User: The surface this nanobody covers is a stretch of strand and several loops on EngB, a probable GTP-binding protein from Hylemonella gracilis.

Target: MGWLHTARFLTTSPDLQHLPALEVPEIAFVGRSNAGKSTCINTLTQQKQLAFASKKPGRTQHINLFSLGKQGVTDAVLTDLPGYGYAAVPKQDKIRWQQVMANYLVTRENLAGIVLLCDPRHGLTELDEVLLEVIRPRVEQGLQFLIVLTKADKLTRSEGAKALSIAKLNAGGGEVRLFSATKRTGVEEVSRLLWDWTHETAGAQAADANSE

Starting binder: QVQLVESGGGSVQAGGSLRLSCAASGNTRYVQTFGWFRQAPGKEREGVAALNKVNGATYYADSVKGRFTVSLDNAKNTVYLQMNSLKPEDTALYYCAAGNTIISEGVLRPSLYKYWGQGTQVTVSA

This is the structural model for those sequences.
């Protein structure tokens, strides 16, 4: 899957009002701090340091955008949203970021899909569940959704199957995949889903082009 | 649906300077890239400079590097081409172009741009 390997840093934004208006499909990566989001992005794109986890708790984080497309022509964007739920930040900053993130997830016009990173040993948190409720109306109208259960190499086969079952109940019809950067579990499956979300016009056009 | 209007062309002696402007209007919300192109009589249209609106990256043809500077005033939706140390070889009709695609390789190819201005003449006398 060479398409994800074309990822390049595009821009960073401190807030929603500085985000570019884009026509190409966008995939947002969300999740708690330390759920493995940056590692997942870097693994999928085969780039060691494309995305970074913050090394200093409590620092304001930016929204990072990465362009995707062969031969330097962008056909999709990955958006790396700041981690949420980190206990070291002041309560008011946590509330503000939760509201900003919710607003992004509801209003971003070109958003084609959301990838929620979750450590299966901790399960979905209350904040993950709030995010799921926020996006539910858009998911019901066609927004794609995937839960990535990170660090799957730390689970036995039985634990992995249980984590998948629990996550599928919470996902409300979205996709769920186990993922491990070190074992490369789920890398090709997740990569194919992201491609389909950004390039699968046949599915979107089937309702219009059904000549049966 | 995007209109581009160039201005600032004219005649100048070699070694002089000119500043071209390109005012963008209409549905510019999705414009991601601006380019400057030029066409001299008997020659093919060539890319001169480009600017990525999203991240501010700029690109230049080798023949103008160090002499020309492209810039954007976001508030006015106006892109500029500052042309210094002009040479007779810079004589051409200069076009402003815009596109909705984010481009990071081969940015000076005309086929990547959807919208074009009518052009403004630059003449550099020896």
């Amino acid at each position: 899957m060479g398409w994800l390997h074309t990822a390049r840093f595009l821009t960073t934004s401190p807030d929603l009002q500085h985000l570019p208006a884009l026509e190409v499909p966008e995939i947002a990566f969300v999740g708690r701090s330390n759920a493995g989001k940056s590692t997942c992005i870097n693994t999928l794109t085969q780039q060691k340091q494309l995305a970074f986890a913050s090394k200093k708790p409590g620092r304001t984080q930016h929204i990072n955008l990465f362009s995707l497309g062969k031969q330097g022509v962008t056909d999709a964007v990955l958006t790396d949203l700041p981690g949420y739920g980190y206990a070291a930040v002041p309560k008011q900053d946590k509330i503000r970021w939760q509201q900003v993130m919710a607003n992004y997830l509801v209003t971003r016009e070109n958003l084609a899909g959301i990838v929620l990173l979750c450590d299966p040993r901790h399960g979905l948190t209350e904040l993950d569940e709030v995010l799921l409720e926020v996006i539910r109306p858009r998911v019901e109208q066609g927004l794609q959704f995937l839960i990535v259960l990170t660090k799957a190499d730390k689970l036995t086969r039985s634990e992995g199957a249980k984590a998948l079952s629990i996550a599928k109940l919470n996902a409300g019809g979205g996709e769920v995949r186990l993922f491990s950067a070190t074992k490369r579990t789920g890398v090709e499956e997740v990569s194919r889903l992201l491609w389909d979300w950004t390039h699968e016009t046949a599915g979107a056009q089937a309702a219009d082009a059904n000549s049966e | 649906q995007v209109q581009l209007v160039e201005s600032g062309g004219g005649s100048v002696q070699a070694g002089g300077s000119l500043r071209l402007s390109c005012a963008a209007s209409g549905n510019t919300r999705y414009v991601q890239t601006f380019g400057w192109f030029r066409q001299a009589p008997g020659k093919e249209r060539e890319g001169v400079a480009a600017l990525n609106k999203v991240n501010g990256a700029t690109y230049y043809a080798d023949s103008v590097k160090g002499r020309f500077t492209v810039s954007l005033d976001n508030a006015k939706n106006t892109v500029y081409l500052q042309m210094n140390s002009l040479k007779p070889e810079d004589t051409a009709l200069y076009y402003c172009a815009a596109g909705n695609t984010i481009i990071s390789e081969g940015v000076l190819r005309p086929s990547l741009y959807k919208y074009w201005g009518q052009g403004t003449q630059v003449t550099v006398s020896a």

Expert: Every structure and binding outcome here is computed, not measured. Numbering is sequential along each chain, rather than by an antibody scheme.

User: I'm curious whether Y30K, V31L and S104T are predicted to leave the target bound more firmly than the starting design does.

Expert: No, far less firmly, as modelled. In CDR1, Tyr30 lies against the target's Ala21, Leu22 and Glu23 and hydrogen-bonds to Glu109; lysine keeps only the Glu23 contact. Position 31 makes no steady contact either way. In CDR3, Thr104 lacks serine's bond to target Arg8, and Asn100 loses its bond to Glu23.

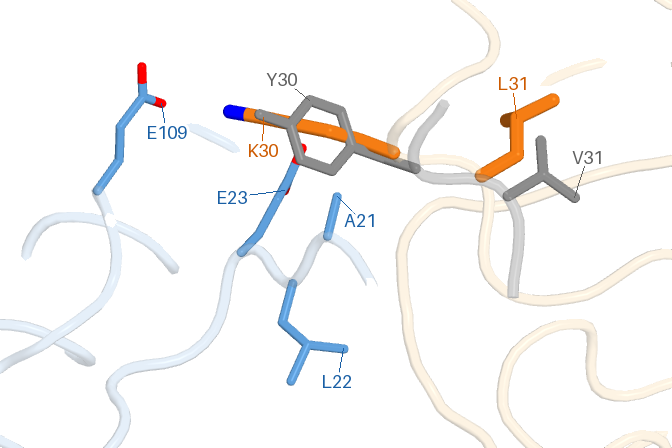
Y30K and V31L near Ala21, Leu22, Glu23 and Glu109, with old side chains gray, new ones orange and target residues blue. Each close-up shows one of several predicted models, with close polar atoms joined by dashes; the description keeps to bonds found in a majority of the models.

User: Is modelled binding lost with R29N, Y30E and T101I?

Expert: Yes, predicted binding declines sharply, and the mutant has no reliable placement. CDR1's Arg29 had formed a salt bridge with target Glu109. Removing that positive charge and adding a negative one beside Glu23 and Glu109 plausibly causes repulsion.

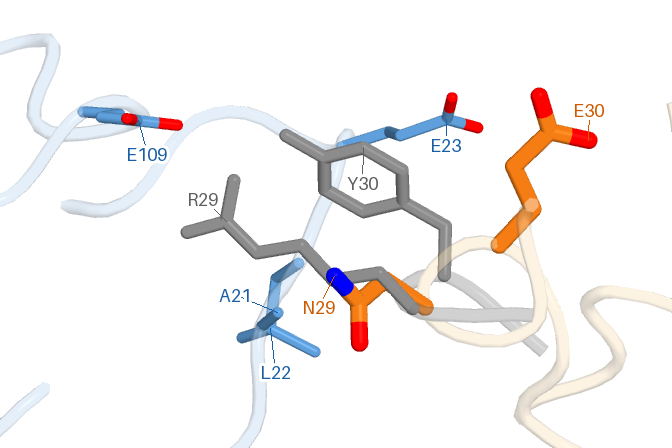
R29N and Y30E overlaid on the earlier pose, near Ala21, Glu23 and Glu109.

User: Do Q32Y, N100Y and E105D bring about stronger predicted binding?

Expert: No, computed binding weakens greatly, leaving the pose uncertain. Gln32 had hydrogen-bonded to the target's Ala21 backbone and Asn100 to Glu23, while Glu105 paired with Arg8. Tyrosines may be too bulky here, and aspartate too short.

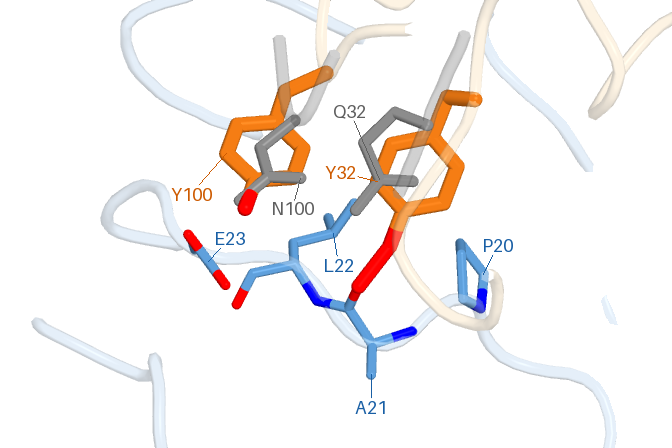
Q32Y and N100Y near target residues Pro20 through Glu23.

User: If S104T, G106P and R109N went into CDR3, would the complex be more or less stable?

Expert: More stable, by prediction, so this mutant becomes the running best. Thr104 keeps the backbone pairing with target Gly72, drops a second bond there, and now bonds to Arg8 through its backbone. Neither Pro106 nor Asn109 makes steady contact, but the binder's Val107 settles against Gly72 and Val73, and Asn55 against Leu10. Proline may stiffen the loop, though no edit is tested alone.

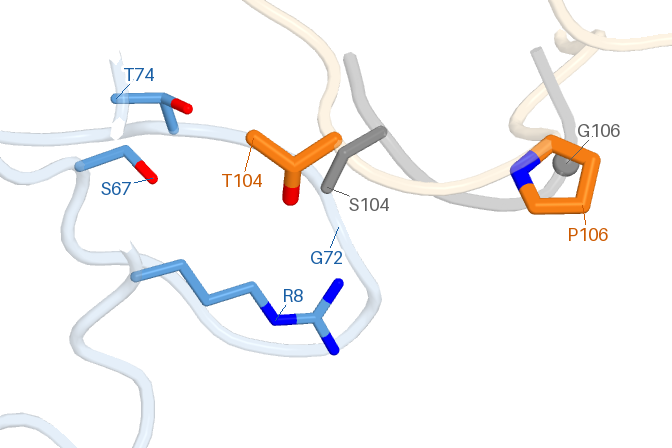
S104T and G106P near Arg8, Gly72 and Thr74.

User: Relative to the running best, would Y30K, V31L and N100K be expected to raise or lower binding?

Expert: They are predicted to lower it, by a lot. Lys30 forms salt bridges with target Glu23 and Glu109 but gives up Ala21 and Leu22. Lys100 touches Glu23 without asparagine's hydrogen bond, and the new Val107 and Asn55 packing disappears. Charge pairing apparently cannot make up for these losses.

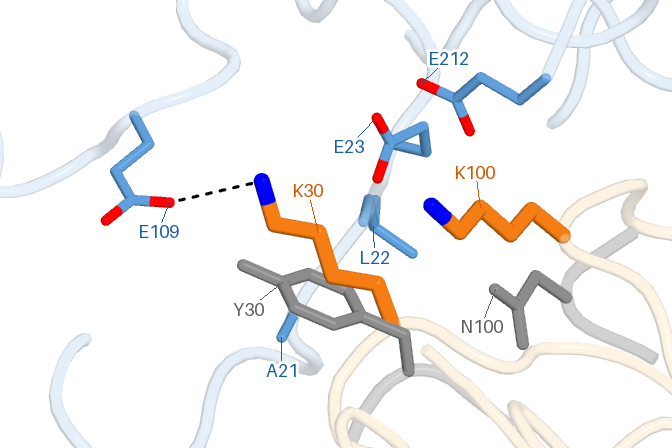
Y30K and N100K near Ala21, Leu22, Glu23 and Glu109.

User: Would Y30M, V54Y and E105Y be expected to hold the target more firmly?

Expert: No, much less firmly in the prediction, with no trustworthy pose. CDR2's Val54 had nestled against target Leu10, Thr11 and Pro20, where tyrosine may not fit. Tyr30's ring and Glu105's charge pairing with Arg8 also go.

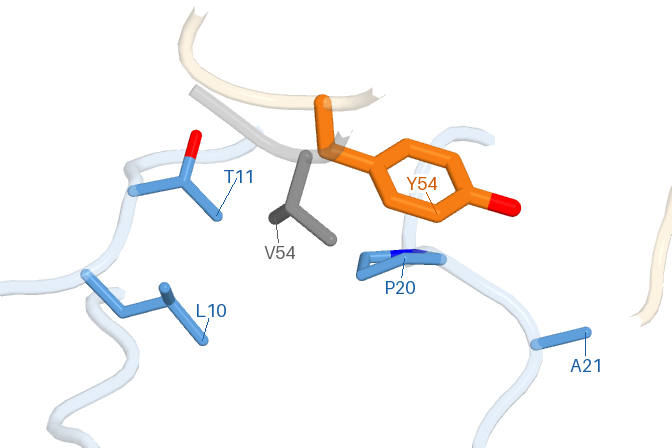
V54Y overlaid on the earlier pose, near Leu10, Thr11 and Pro20.

User: Is predicted binding lost with Y30F, I102F and T104I?

Expert: Yes, modelled binding falls steeply, and the placement is unresolved. Phenylalanine lacks the hydroxyl for Tyr30's bond to target Glu109. CDR3's Ile102 had rested on Leu10 and Thr74, pairing backbones with Thr74 as Thr104 does with Gly72. Larger side chains might disturb that alignment.

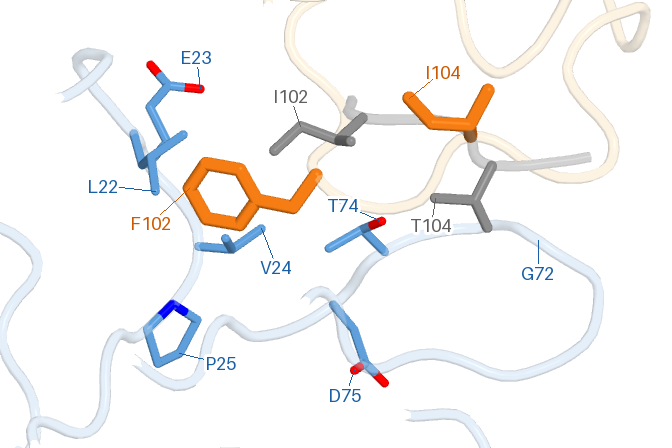
I102F and T104I overlaid on the earlier pose, near Leu22, Gly72 and Thr74.

User: Do T101I, I102E and I103V strengthen computed binding?

Expert: No, it is predicted to weaken greatly, without a dependable pose. The binder's Thr101 and Ile103 had only grazed the target, so I suspect Glu102, which would put a charge against nonpolar Leu10.

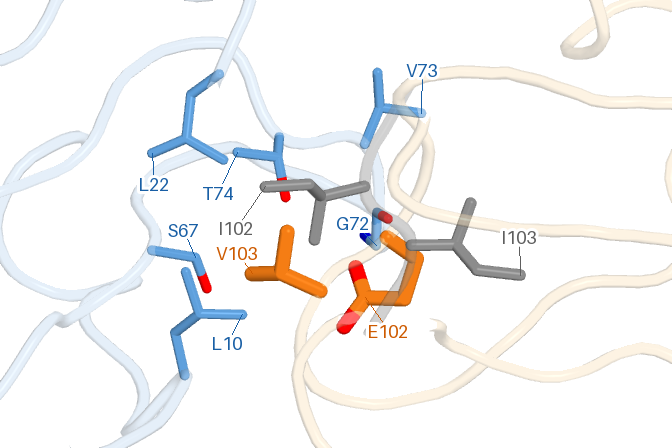
I102E and I103V near Leu10, Gly72, Val73 and Thr74.

User: With Y30V, N52Q and L112Q, is the complex more or less stable?

Expert: Far less stable, as computed, and its arrangement is uncertain. Valine probably cannot span Tyr30's patch, and glutamine puts a polar group where CDR3's Leu112 met target Val73. CDR2's Asn52 had only brushed Leu10.

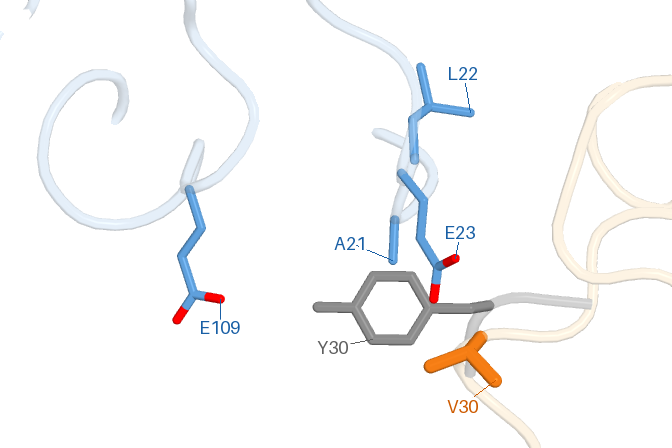
Y30V near Ala21, Leu22, Glu23 and Glu109.

User: Are Y30K, Q32N and T101G predicted to raise or lower binding?

Expert: They are expected to lower it sharply; no convincing pose emerges. Besides the loss of Tyr30's ring, asparagine may fall short of the target's Ala21 backbone, and glycine may loosen CDR3.

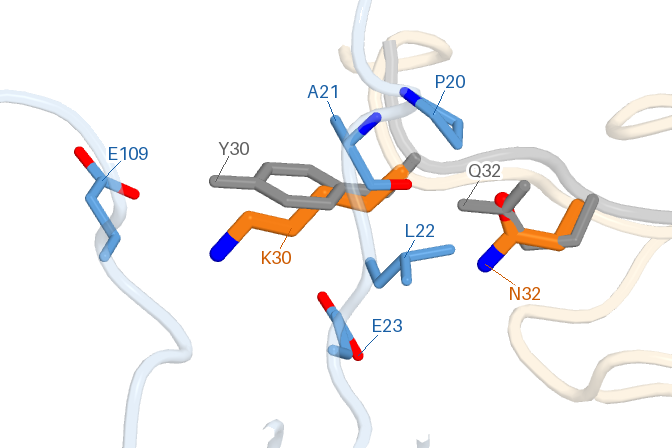
Y30K and Q32N near Ala21, Leu22, Glu23 and Glu109.

User: I'm curious whether N55H, I102K and L112N give a firmer modelled grip.

Expert: No, a far weaker one is predicted, with the placement in doubt. CDR2's Asn55 had hydrogen-bonded to the target's Leu10 backbone, which histidine may not manage. Lys102 and Asn112 seem ill suited to nonpolar Leu10 and Val73.

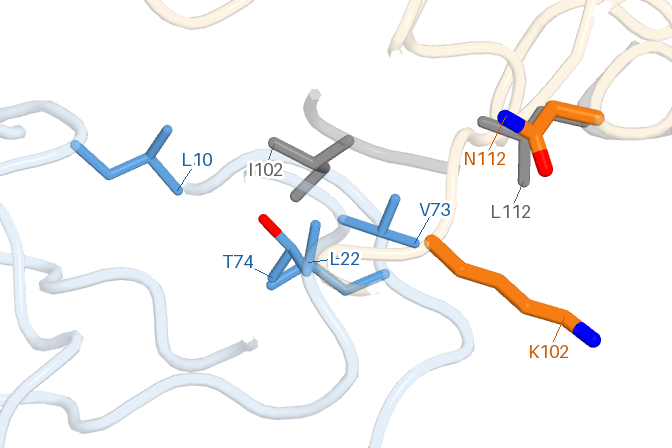
I102K and L112N overlaid on the earlier pose, near Leu10, Val73 and Thr74.

User: Is computed binding lost with V31L, N52L and L108F?

Expert: No, a gain is predicted, and these edits join the running best. None of the new side chains steadily touches the target. Gln32 now leans on Leu22 and Thr104 regains its second bond to Gly72, while Asn55's packing on Leu10, Glu105's on Arg8 and Thr104's bond to Arg8 are lost. The contacts don't clearly explain the gain.

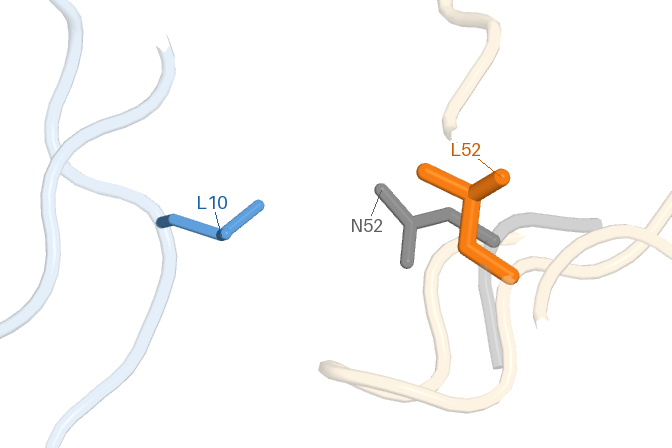
N52L near target Leu10.

User: Do Y30K, N100K and K114D bring about stronger predicted binding?

Expert: No, modelled binding weakens greatly. Both new lysines form salt bridges with target Glu23, but Tyr30's contacts with Ala21, Leu22 and Glu109 vanish, as does Asn100's hydrogen bond. CDR3's position 114 has no steady contact either way. Fit seems to outweigh charge.

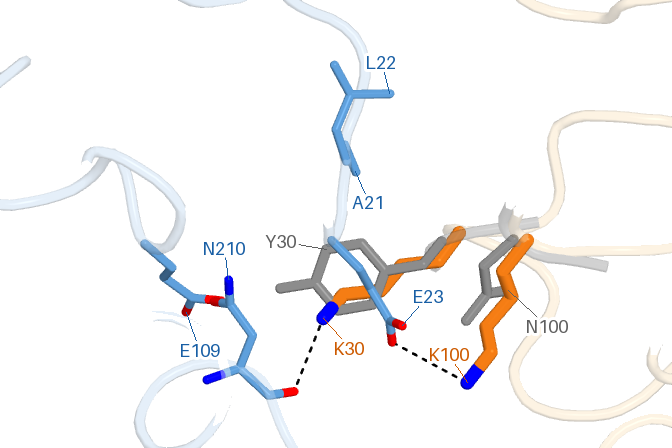
Y30K and N100K near Ala21, Leu22, Glu23 and Glu109.

User: Would I102N, I103M and P106A make the complex more or less stable?

Expert: Much less stable, by prediction, with no clear pose. Asparagine offers target Leu10 little nonpolar surface. Pro106 touches Val73 in the running best, and alanine may sacrifice both that contact and loop rigidity.

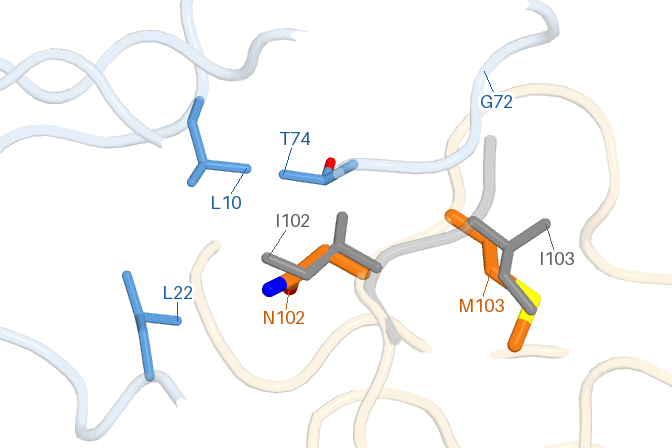
I102N and I103M near Leu10, Gly72 and Thr74.

User: Would Y30T, T104I and E105R be expected to raise or lower binding?

Expert: They are predicted to lower it substantially, and the pose is unreliable. Threonine is probably too short to replace Tyr30, and isoleucine has no hydroxyl to offer the target's Gly72 backbone. Glu105 now only skims Gln71 and Gly72, but arginine there might repel Arg8.

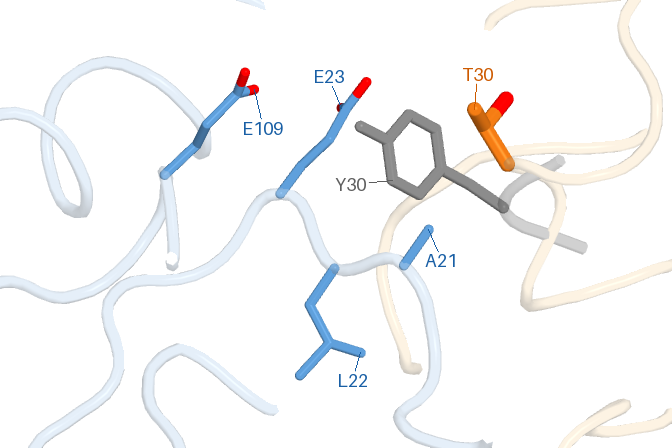
Y30T near Ala21, Leu22, Glu23 and Glu109.

User: Which design is best overall, and what does this target want?

Expert: The best predicted binder carries V31L, N52L, S104T, G106P, L108F and R109N, and its interface is modelled with confidence.

Final binder: QVQLVESGGGSVQAGGSLRLSCAASGNTRYLQTFGWFRQAPGKEREGVAALLKVNGATYYADSVKGRFTVSLDNAKNTVYLQMNSLKPEDTALYYCAAGNTIITEPVFNPSLYKYWGQGTQVTVSA

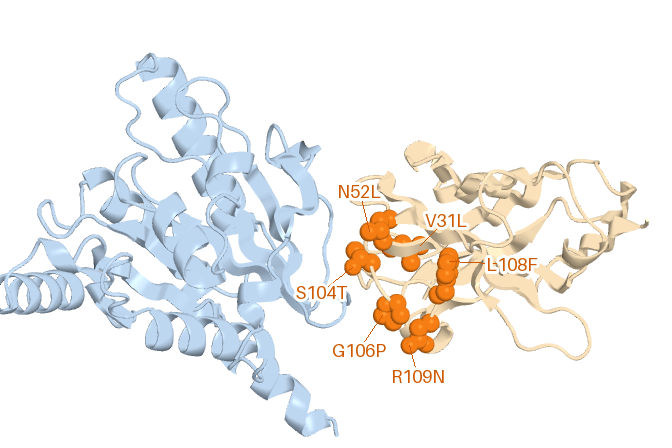
The final complex, target pale blue and binder pale orange, with side chains changed from the start as orange spheres.

The predictions favor keeping the main contacts and varying their surroundings, though edits always came in groups, so individual roles are inferred. In CDR1, they favor Tyr30's ring and hydroxyl across the target's Ala21 to Glu23 and Glu109, positive Arg29 opposite Glu109, and Gln32's amide at the Ala21 backbone. In CDR2, they favor compact Val54 and hydrogen-bonding Asn55 at Leu10. In CDR3, they favor neutral, polar Asn100 at Glu23, aliphatic Ile102 against Leu10 and Thr74, a small hydroxyl-bearing residue at 104 beside Gly72, and Pro106 against Val73.

They argue against replacing Tyr30, even with a lysine that forms salt bridges, against polar or charged groups at 102 and 112, and against extra bulk at 32, 54, 100 or 102.